# Redesigning an antibody against immunity protein Imm1

Let us begin with the surface that the antibody covered on immunity protein Imm1: a stretch of strands and the loops around them, where hydrophobic side chains lay among polar and charged ones.

The target had this sequence: MTFRSKETLDAWIEEFQQFGYPLVVKVIPQDGSLGRDTGLVGITMMNAQTVTYIEPDVPGGNTWRITFESRDTDLRLGAGGALALSTELAMVSALCAFLETKSHAFVGEDPADADELRPD

The starting antibody, a pair of heavy-chain and light-chain variable domains, was this: VH: DVQLQESGPGLVKPSQSLSLTCTVTGYSIIDDFPWNWIRQFPGNELEWMGYISFDGITRYNPSLKSRISITRDTSKNQFFLQLNPVTTEDTATYYCARALLRYKVFDYWGQGTLVTVSA VL: DIKMTQSPSLMSASPGEKVTMTCSASSSASKRYWYQQKPRSSPKPWIYLTSNLVSGVPARFSGSGSGTSYSLTISSMEAEDAATYYCQQSSGGPRTFGAGTKLEIK

Here is the predicted structure of the unmutated complex.
Amino acid sequence: MTFRSKETLDAWIEEFQQFGYPLVVKVIPQDGSLGRDTGLVGITMMNAQTVTYIEPDVPGGNTWRITFESRDTDLRLGAGGALALSTELAMVSALCAFLETKSHAFVGEDPADADELRPD
Amino acid sequence: DVQLQESGPGLVKPSQSLSLTCTVTGYSIIDDFPWNWIRQFPGNELEWMGYISFDGITRYNPSLKSRISITRDTSKNQFFLQLNPVTTEDTATYYCARALLRYKVFDYWGQGTLVTVSA
Amino acid sequence: DIKMTQSPSLMSASPGEKVTMTCSASSSASKRYWYQQKPRSSPKPWIYLTSNLVSGVPARFSGSGSGTSYSLTISSMEAEDAATYYCQQSSGGPRTFGAGTKLEIK
């Protein structure tokens, strides 16, 4: 399975940020306590109080998915807040598409490391 | 290795505030994961209380929402539980725990601290 | 809230015996976990996402299930397996735990 290190994902995020999108993003490594796995891309949503991250759809896959985790309270927005959230979601979509493009082009890590990847 | 350690008073009076600290070593709490409080009642029932996530977003068990606050001090690598007001039904062993963001498993737990709520 | 109902609450097994305990959710719960707890110790992660063993968990353990029901199985009981096992879900609403299955060695 293809493994993408924190260093690899940091480099992709740095490249994406050169496009000037005002997203607050960070790489969240997932390798460690359960073995090696490709990290997540965490997003600080300014217009929603919802834990949000982008992750490979399946381990080692090239398709990425955006997770908006469930909330404990309703999200209530006015028209301006909804417009701002819409703009923010467009940027999140662009980042997800960018990560997919980079993943399809990526050769991958040493195959020996794949033995530590978690089944999902 | 990641280690979590609970600290705080072991005895609290009813109608007062319970305050606990979790000190994390071997990992930075700002970097990655939901940092949780979980308690175990004298009958061994476990209750998830809530978390604070890498971006500072909190999520609480609805049963506690009016009484619970979870905060953090990233410079000290600590996160905190406040439960106010407490009753004798809040007597429990309190654990802090890390959850993995993608996998949701509570992979590291502290050793637990007993809090007795008694007049 | 998704209520987790564990069965049985208490069971015993002889060394070498196959052990199965179950957990039932009040509604569909796809993110399902097991924790082992021994006396005077904190719970330890044991099985995550239904069927994946946490690193260091003996291969005699397995997990399975779908929808509202899942189980933990020990293919051949050993004395060190005596503990209380809790199921837990993170699929919707607050994270919730079962009441536990206490497994004793005969």
């Amino acid at each position: 399975m293809t493994f993408r290190s924190k260093e690899t994902l940091d480099a992709w995020i740095e490249e994406f940020q050169q496009f000037g999108y005002p997203l607050v993003v960070k790489v969240i490594p997932q390798d460690g306590s359960l073995g090696r796995d490709t990290g997540l891309v965490g997003i600080t949503m300014m217009n929603a109080q919802t834990v949000t991250y982008i992750e490979p759809d399946v381990p080692g896959g090239n398709t990425w998915r955006i997770t908006f985790e469930s909330r404990d309270t309703d999200l209530r927005l006015g028209a301006g807040g909804a417009l701002a959230l819409s703009t923010e979601l467009a940027m999140v979509s662009a980042l997800c598409a960018f990560l997919e493009t980079k993943s399809h082009a990526f050769v991958g890590e040493d195959p020996a490391d794949a033995d530590e990847l978690r089944p999902d | 290795d990641v280690q979590l350690q609970e600290s705080g008073p072991g005895l609290v009076k009813p109608s007062q505030s319970l305050s606990l600290t979790c000190t994390v070593t071997g990992y930075s709490i700002i970097d990655d994961f939901p940092w949780n409080w979980i308690r175990q009642f004298p009958g061994n029932e476990l209750e998830w209380m809530g978390y604070i996530s890498f971006d500072g977003i909190t999520r609480y068990n609805p049963s506690l929402k009016s009484r619970i606050s979870i905060t953090r001090d990233t410079s000290k690598n600590q996160f905190f539980l406040q439960l106010n007001p407490v009753t004798t039904e809040d007597t429990a062993t309190y654990y802090c725990a890390r959850a993995l963001l993608r996998y949701k498993v509570f992979d590291y737990w502290g050793q637990g601290t007993l809090v007795t709520v008694s007049a | 809230d998704i209520k987790m109902t564990q069965s049985p609450s208490l069971m015993s097994a002889s060394p070498g015996e196959k052990v199965t305990m179950t957990c039932s959710a009040s509604s569909s719960a796809s993110k399902r976990y097991w924790y082992q707890q021994k006396p005077r110790s904190s719970p330890k992660p044991w099985i995550y996402l239904t069927s994946n063993l946490v690193s260091g968990v003996p291969a005699r353990f397995s997990g399975s299930g779908s929808g509202t029901s899942y189980s933990l199985t020990i293919s051949s009981m050993e004395a060190e397996d005596a503990a209380t096992y809790y199921c837990q879900q993170s699929s919707g609403g607050p994270r919730t735990f079962g009441a536990g299955t206490k497994l004793e060695i005969k």

Numbering runs sequentially along each chain and follows no antibody scheme. Every structure and outcome I describe was predicted by computer, and none was tested by experiment.

At the outset, the heavy-chain binding loops, CDR-H1, CDR-H2 and CDR-H3, made most of the contact, while the light chain met target Leu34. Each step applied a pair of replacements to the best design so far, which I will call the incumbent.

## Heavy-chain D32Y and light-chain S90Y

Heavy-chain D32Y and light-chain S90Y were evaluated for their effect on binding, and the predicted call was neutral. In CDR-H1, Asp32 had rested against target Ile28 and Pro29. The larger tyrosine spread over target Lys26, Ile28, Gly42 and Ile43 and hydrogen-bonded to Thr44. However, heavy-chain Phe54 lost target Lys26 and Ile28, and heavy-chain Ile30 lost its backbone bond to that lysine, so gains and losses may have cancelled. Light-chain position 90 had no lasting contact either way. The starting design stayed.

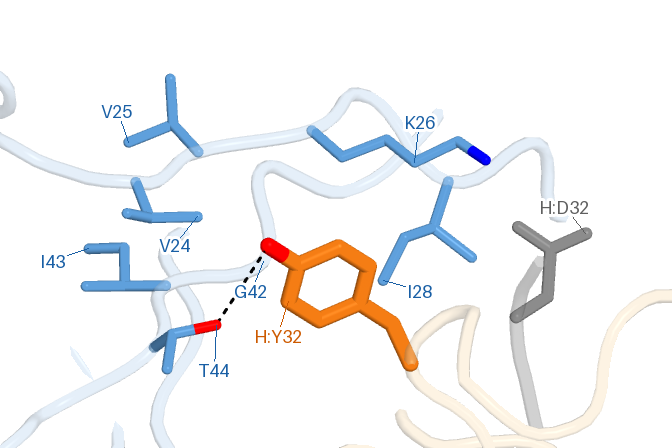
Heavy-chain D32Y near target Lys26, Ile28 and Thr44, with the old side chain gray, the new one orange and target residues blue. Each close-up shows one of several predicted models, with close polar atoms joined by dashes; the description keeps to bonds found in a majority of the models.

## Heavy-chain L101N and light-chain L49R

The computed effect of heavy-chain L101N and light-chain L49R on binding was negative. Leu101, in CDR-H3, had lain against target Leu40 and Tyr53. Asparagine kept the tyrosine and added a backbone hydrogen bond to it, but let go of the leucine. A polar amide probably suited this hydrophobic patch poorly, although the new light-chain arginine, which only grazed target Pro59, could have contributed. Neither was kept.

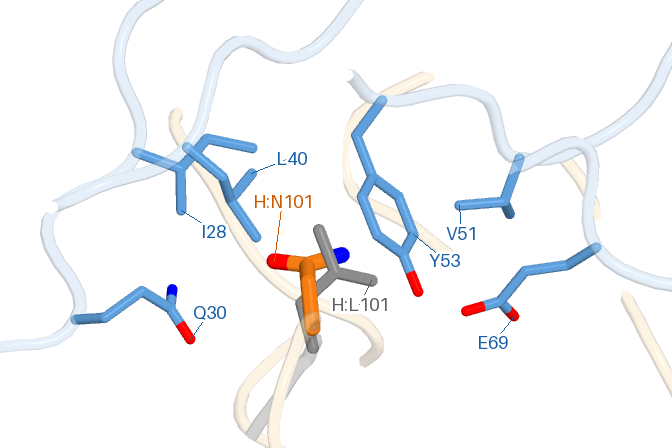
Heavy-chain L101N beside target Leu40 and Tyr53.

## Heavy-chain D55S and L101I

Due to heavy-chain D55S and L101I, the modelled interaction was reinforced. In CDR-H2, Asp55 had merely brushed target Ile43, Thr44 and Val51, whereas the smaller, uncharged serine settled against Thr44. Isoleucine retained target Leu40 and Tyr53 and also reached Ile28, perhaps because branching nearer the backbone fitted the patch better. Heavy-chain Phe54 picked up target Val51 as well. I cannot divide the credit, and both replacements entered the new incumbent.

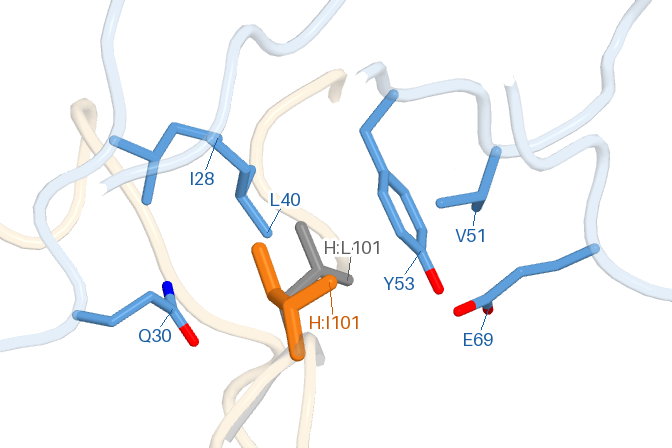
Heavy-chain L101I among target Ile28, Leu40 and Tyr53.

## Heavy-chain D32A and I101N

On a quick pass, heavy-chain D32A with I101N seemed to hurt predicted binding badly. Alanine sat against target Ile28, which the aspartate had only skimmed. Asparagine kept target Leu40 and Tyr53, with a backbone bond to the latter, but lost Ile28. CDR-H2 also gave up target Gly42, Thr44 and Val51. Again, a hydrogen bond apparently failed to make up for a hydrophobic side chain at heavy-chain position 101, and the pair was dropped.

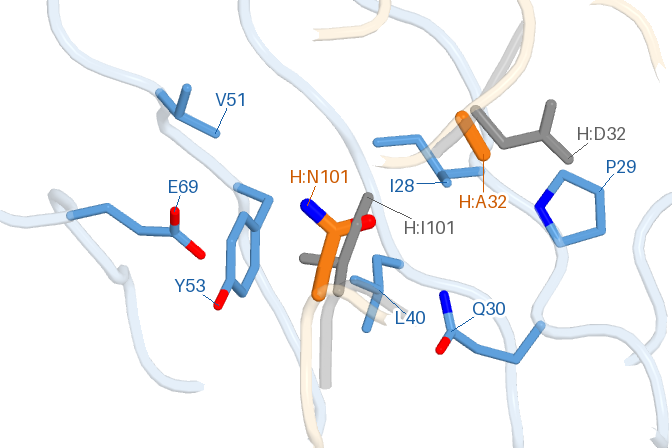
Heavy-chain I101N and D32A with target Ile28, Pro29, Leu40 and Tyr53.

## Heavy-chain I30Q and R102H

Seemingly, the heavy-chain I30Q and R102H variant had a far lower predicted affinity than the incumbent. Consider what Arg102 had been doing in CDR-H3: it formed salt bridges with target Asp37 and Glu55 and hydrogen bonds to the backbone of Thr38 and Gly39. Histidine, shorter and mostly uncharged, held only target Gln30 and Glu55, without a salt bridge. That was a plausible cause, but the CDR-H1 replacement also cost a backbone bond to target Lys26. The incumbent stood.

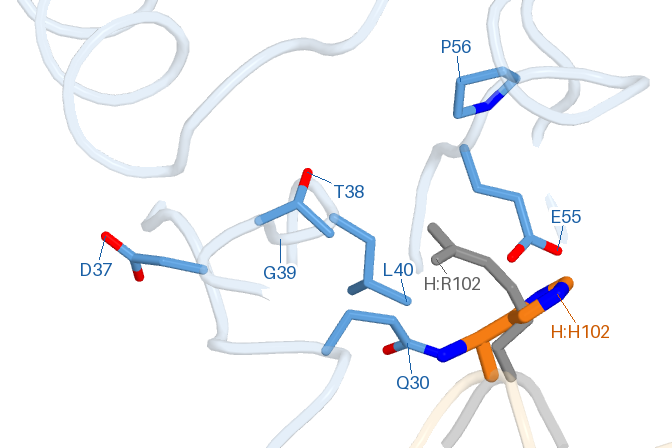
Heavy-chain R102H with target Gln30, Asp37, Thr38, Gly39 and Glu55.

## Heavy-chain I29E and V105I

When heavy-chain I29E and V105I were evaluated, the call on predicted binding was favorable. Position 29 in CDR-H1 had no stable target contact before or after, and position 105 in CDR-H3 just grazed target Leu34 with either side chain. Heavy-chain Asp31 gained a backbone hydrogen bond to target Lys26, which might reflect a small loop adjustment, but the contacts did not really explain the gain. Both replacements were carried forward.

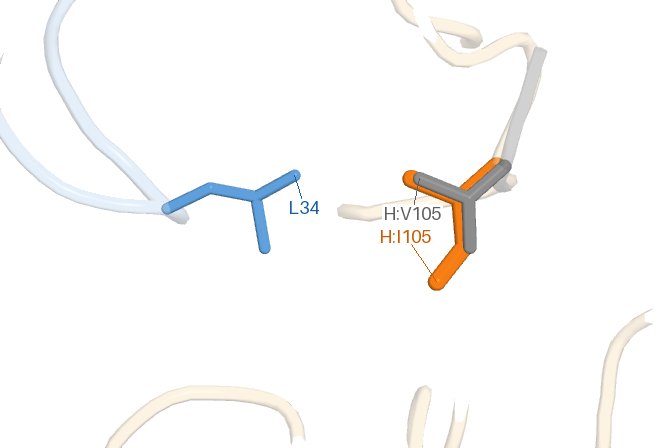
Heavy-chain V105I next to target Leu34.

## Heavy-chain D32E and F54T

The predicted effect of heavy-chain D32E and F54T on binding was strongly negative. In the new incumbent, the ring of heavy-chain Phe54 covered target Ile28, Gly42, Val51 and Tyr53, and the small, polar threonine reached only Ile28. Meanwhile, heavy-chain Asp32 had touched target Ile28 and formed a salt bridge with Lys26. Glutamate, despite its identical charge, met only target Pro29. Either loss could have mattered, and both replacements were discarded.

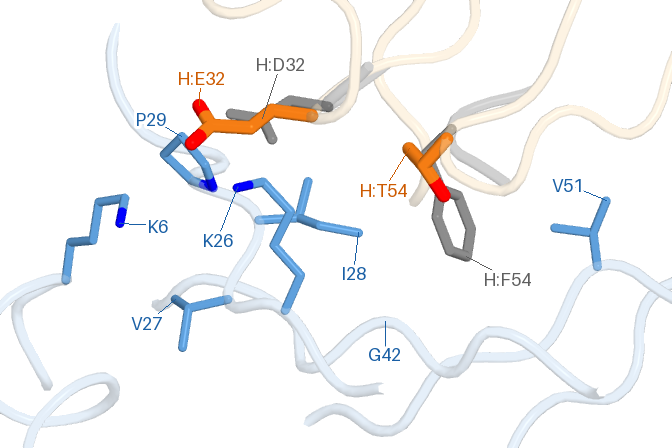
Heavy-chain F54T and D32E with target Lys26, Ile28, Pro29, Gly42 and Val51.

## Heavy-chain F54V and K104Y

Due to heavy-chain F54V and K104Y, the computed interaction was severely undermined. Valine, like threonine, kept only target Ile28, suggesting that hydrophobicity without reach was insufficient. In CDR-H3, tyrosine hydrogen-bonded to target Tyr53 and Glu69 but could not reproduce the lysine's salt bridge to Glu69. Heavy-chain Arg102 also parted from target Gln30. The incumbent remained.

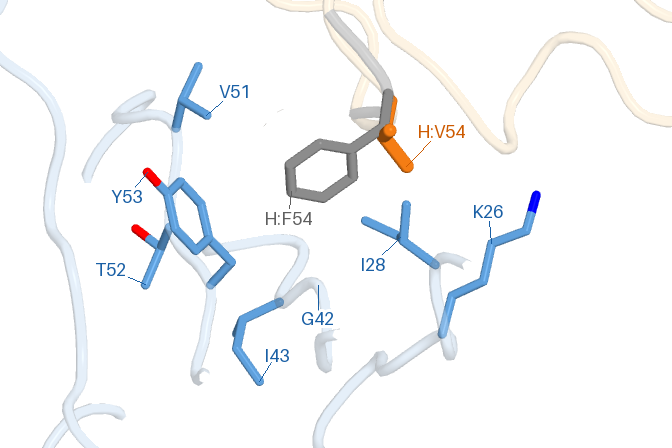
Heavy-chain F54V facing target Ile28, Gly42, Val51 and Tyr53.

## Heavy-chain Y108F and light-chain Y48V

At a quick look, heavy-chain Y108F with light-chain Y48V seemed binding-neutral in the prediction. Without its hydroxyl, position 108 in CDR-H3 lost touch with target Ser33, as did neighboring heavy-chain Asp107. Light-chain Val54 took up contact with that serine, and the new framework valine still met target Leu34. This target loop apparently tolerated some exchange of partners, but the pair was not adopted.

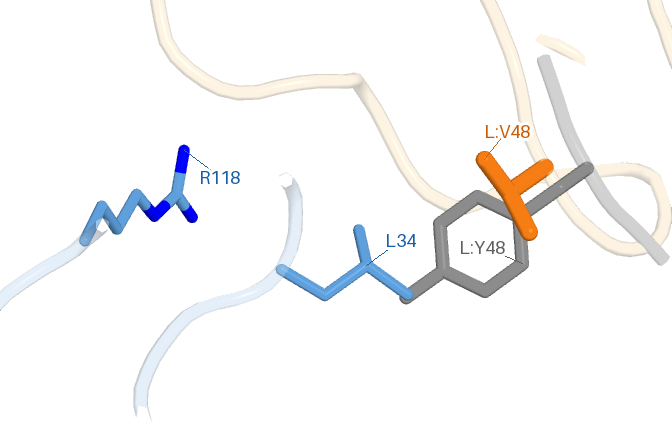
Light-chain Y48V with target Leu34 and Arg118.

## Heavy-chain F33M and light-chain S55L

The heavy-chain F33M and light-chain S55L variant seemingly had about the same computed affinity as the incumbent. Methionine in CDR-H1 leaned on target Ile28, as phenylalanine had. Leucine in CDR-L2 turned a glancing contact with target Leu34 into a steady one, while heavy-chain Asp32 lost its salt bridge to target Lys26. These changes may have offset each other, and the incumbent was retained.

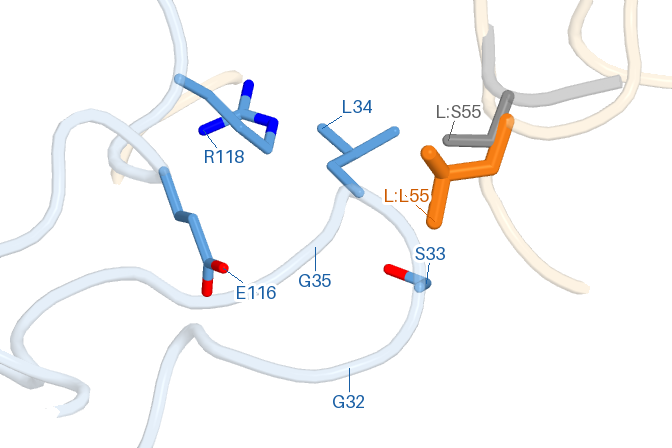
Light-chain S55L beside target Ser33 and Leu34.

## Heavy-chain I57V and R98L

Heavy-chain I57V and R98L were evaluated next, and the binding prediction was unfavorable. In CDR-H2, Ile57 had spanned target Gln49, Thr50 and Val51, and the shorter valine missed Thr50. Arg98, at the base of CDR-H3, had scarcely reached target Ser33, and leucine made no lasting contact. The antibody also shifted on the target, and heavy-chain Arg102 lost its salt bridge to target Asp37. Perhaps heavy-chain Arg98 had helped support its loop. The pair was rejected.

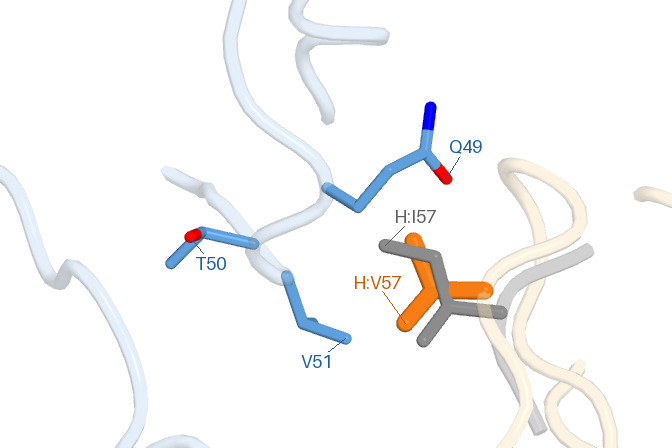
Heavy-chain I57V alongside target Gln49, Thr50 and Val51.

## Heavy-chain D32Y and I101R

The modelled effect of heavy-chain D32Y and I101R on binding was sharply negative. Tyrosine touched target Lys6, Lys26, Ile28 and Pro29 but sacrificed the salt bridge. Arginine lost target Ile28 and placed a charge beside Leu40 and Tyr53. You will recall that D32Y was tolerated earlier, so I suspect the arginine, though that earlier design had no such salt bridge to lose. Neither replacement survived.

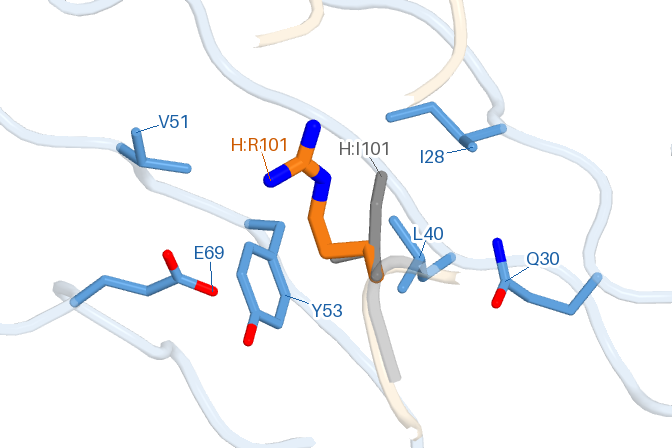
Heavy-chain I101R with target Ile28, Leu40 and Tyr53.

## Heavy-chain R59Y and light-chain N52Q

With heavy-chain R59Y and light-chain N52Q, the predicted interaction was essentially undisturbed. Arg59 in CDR-H2 had formed a salt bridge with target Asp72. Tyrosine instead lay against target Arg71 and Asp72, possibly an even trade of charge for packing. Light-chain position 52 made no steady contact in either form. The incumbent kept its place.

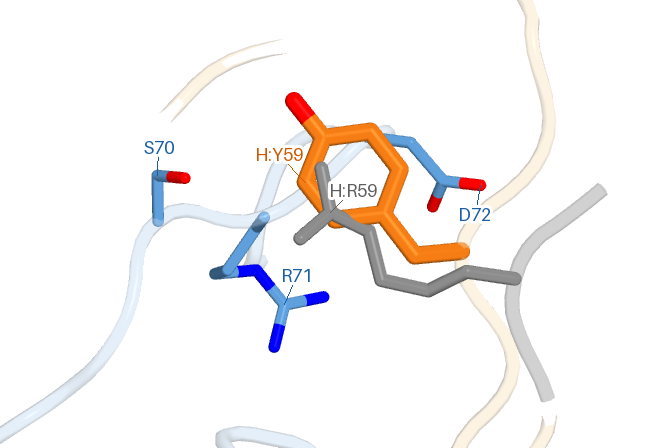
Heavy-chain R59Y near target Ser70, Arg71 and Asp72.

## Heavy-chain Y27F and R98V

On a quick pass, heavy-chain Y27F with R98V seemed to hurt modelled binding. The CDR-H1 tyrosine's faint contact with target Pro29 disappeared, as did the arginine's with target Ser33, and heavy-chain Tyr108 also left that serine. Such small changes explained little. Still, both pairs that removed heavy-chain Arg98 fared worse, consistent with a supporting role. This pair was set aside too.

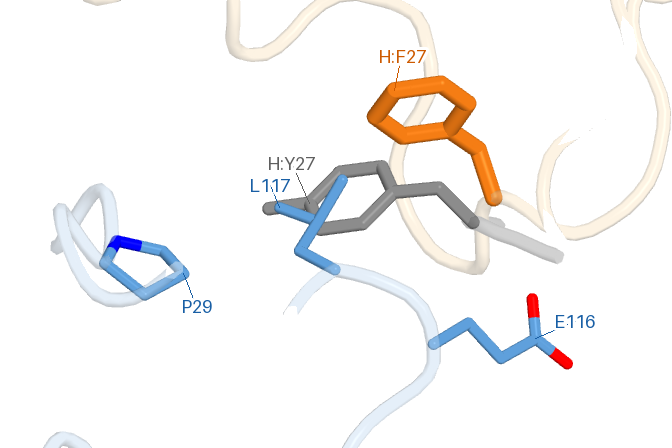
Heavy-chain Y27F with target Pro29, Glu116 and Leu117.

## Heavy-chain F54L and S55D

Seemingly, the expected affinity of the heavy-chain F54L and S55D variant was lower than the incumbent's. Leucine held target Ile28 and Val51 but missed Gly42 and Tyr53, presumably for want of a broad, flat ring. The restored aspartate hydrogen-bonded to target Thr44, yet it also reversed half of an earlier improvement, so its role was uncertain. The incumbent held.

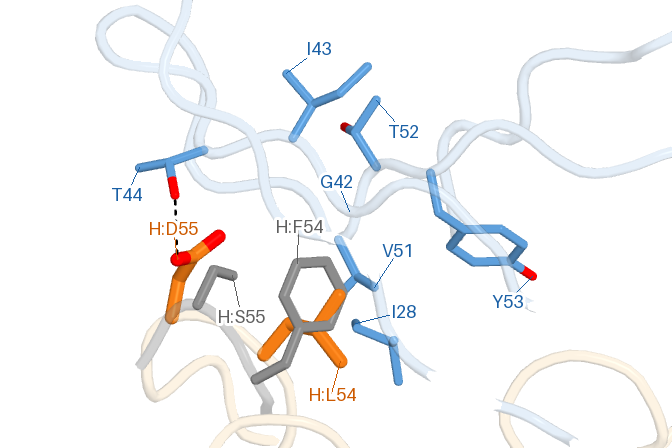
Heavy-chain F54L and S55D with target Ile28, Gly42, Thr44, Val51 and Tyr53.

## Heavy-chain F54M and I57M

Heavy-chain F54M and I57M were evaluated for binding, and the computed call was unfavorable. Heavy-chain Met54 reached just target Ile28 and Val51, while heavy-chain Met57 kept only target Gln49. Heavy-chain Glu29 gained a salt bridge to target Lys26, but heavy-chain Ser55 left target Thr44. Flexible side chains probably covered this surface less well than the ring and branched chain they replaced, and neither was kept.

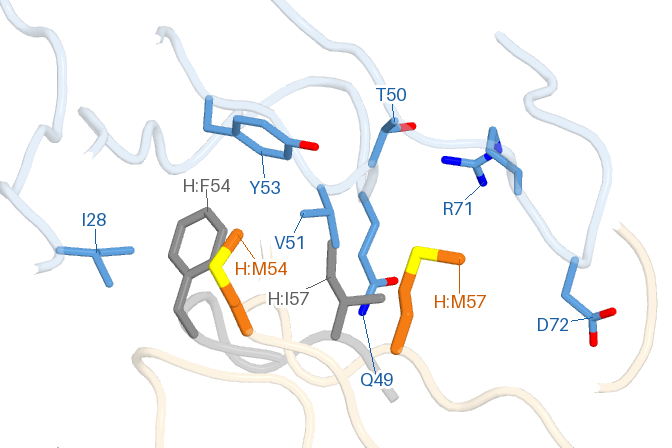
Heavy-chain F54M and I57M with target Ile28, Gln49, Thr50, Val51 and Tyr53.

## The result: heavy-chain I29E, D55S, L101I and V105I

The best design overall combined these four heavy-chain replacements with an unchanged light chain. It was predicted to bind far better than the start, with a confidently modelled interface.

Its sequence was this: VH: DVQLQESGPGLVKPSQSLSLTCTVTGYSEIDDFPWNWIRQFPGNELEWMGYISFSGITRYNPSLKSRISITRDTSKNQFFLQLNPVTTEDTATYYCARALIRYKIFDYWGQGTLVTVSA VL: DIKMTQSPSLMSASPGEKVTMTCSASSSASKRYWYQQKPRSSPKPWIYLTSNLVSGVPARFSGSGSGTSYSLTISSMEAEDAATYYCQQSSGGPRTFGAGTKLEIK

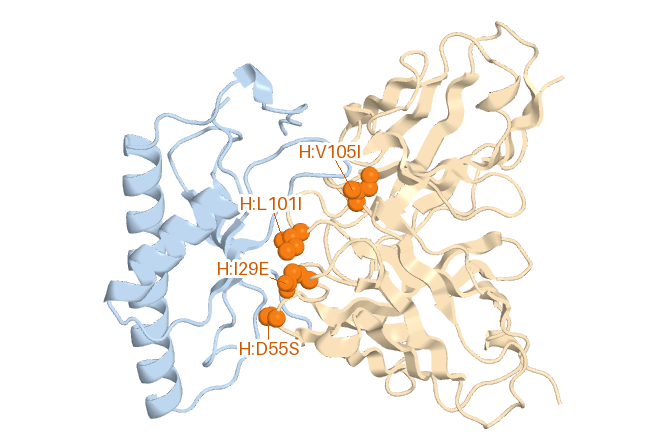
The whole final complex, with the target pale blue, the binder pale orange and side chains that differ from the start as orange spheres.

So what did Imm1 want from a binder? On its strands, the predictions favored well-fitted hydrophobic side chains: an aromatic ring at heavy-chain position 54 over target Ile28, Gly42, Val51 and Tyr53, and isoleucine at heavy-chain position 101 against target Ile28, Leu40 and Tyr53. Nearby, they favored heavy-chain Ser55 on target Thr44 and heavy-chain Ile57 along target Gln49 to Val51.

Around that patch, they favored complementary charges: heavy-chain Arg102 for target Asp37 and Glu55, heavy-chain Lys104 for target Glu69, and heavy-chain Asp31 and Asp32 for target Lys26. Contacts with target Ser33, Leu34 and Asp72 appeared more forgiving.

Because replacements always came in pairs, each single-position preference remains an inference. With that caution, the predictions argued against polar or charged side chains at heavy-chain position 101, against giving up heavy-chain Arg98 or Arg102, and against trading the ring of heavy-chain Phe54 for something smaller or more flexible.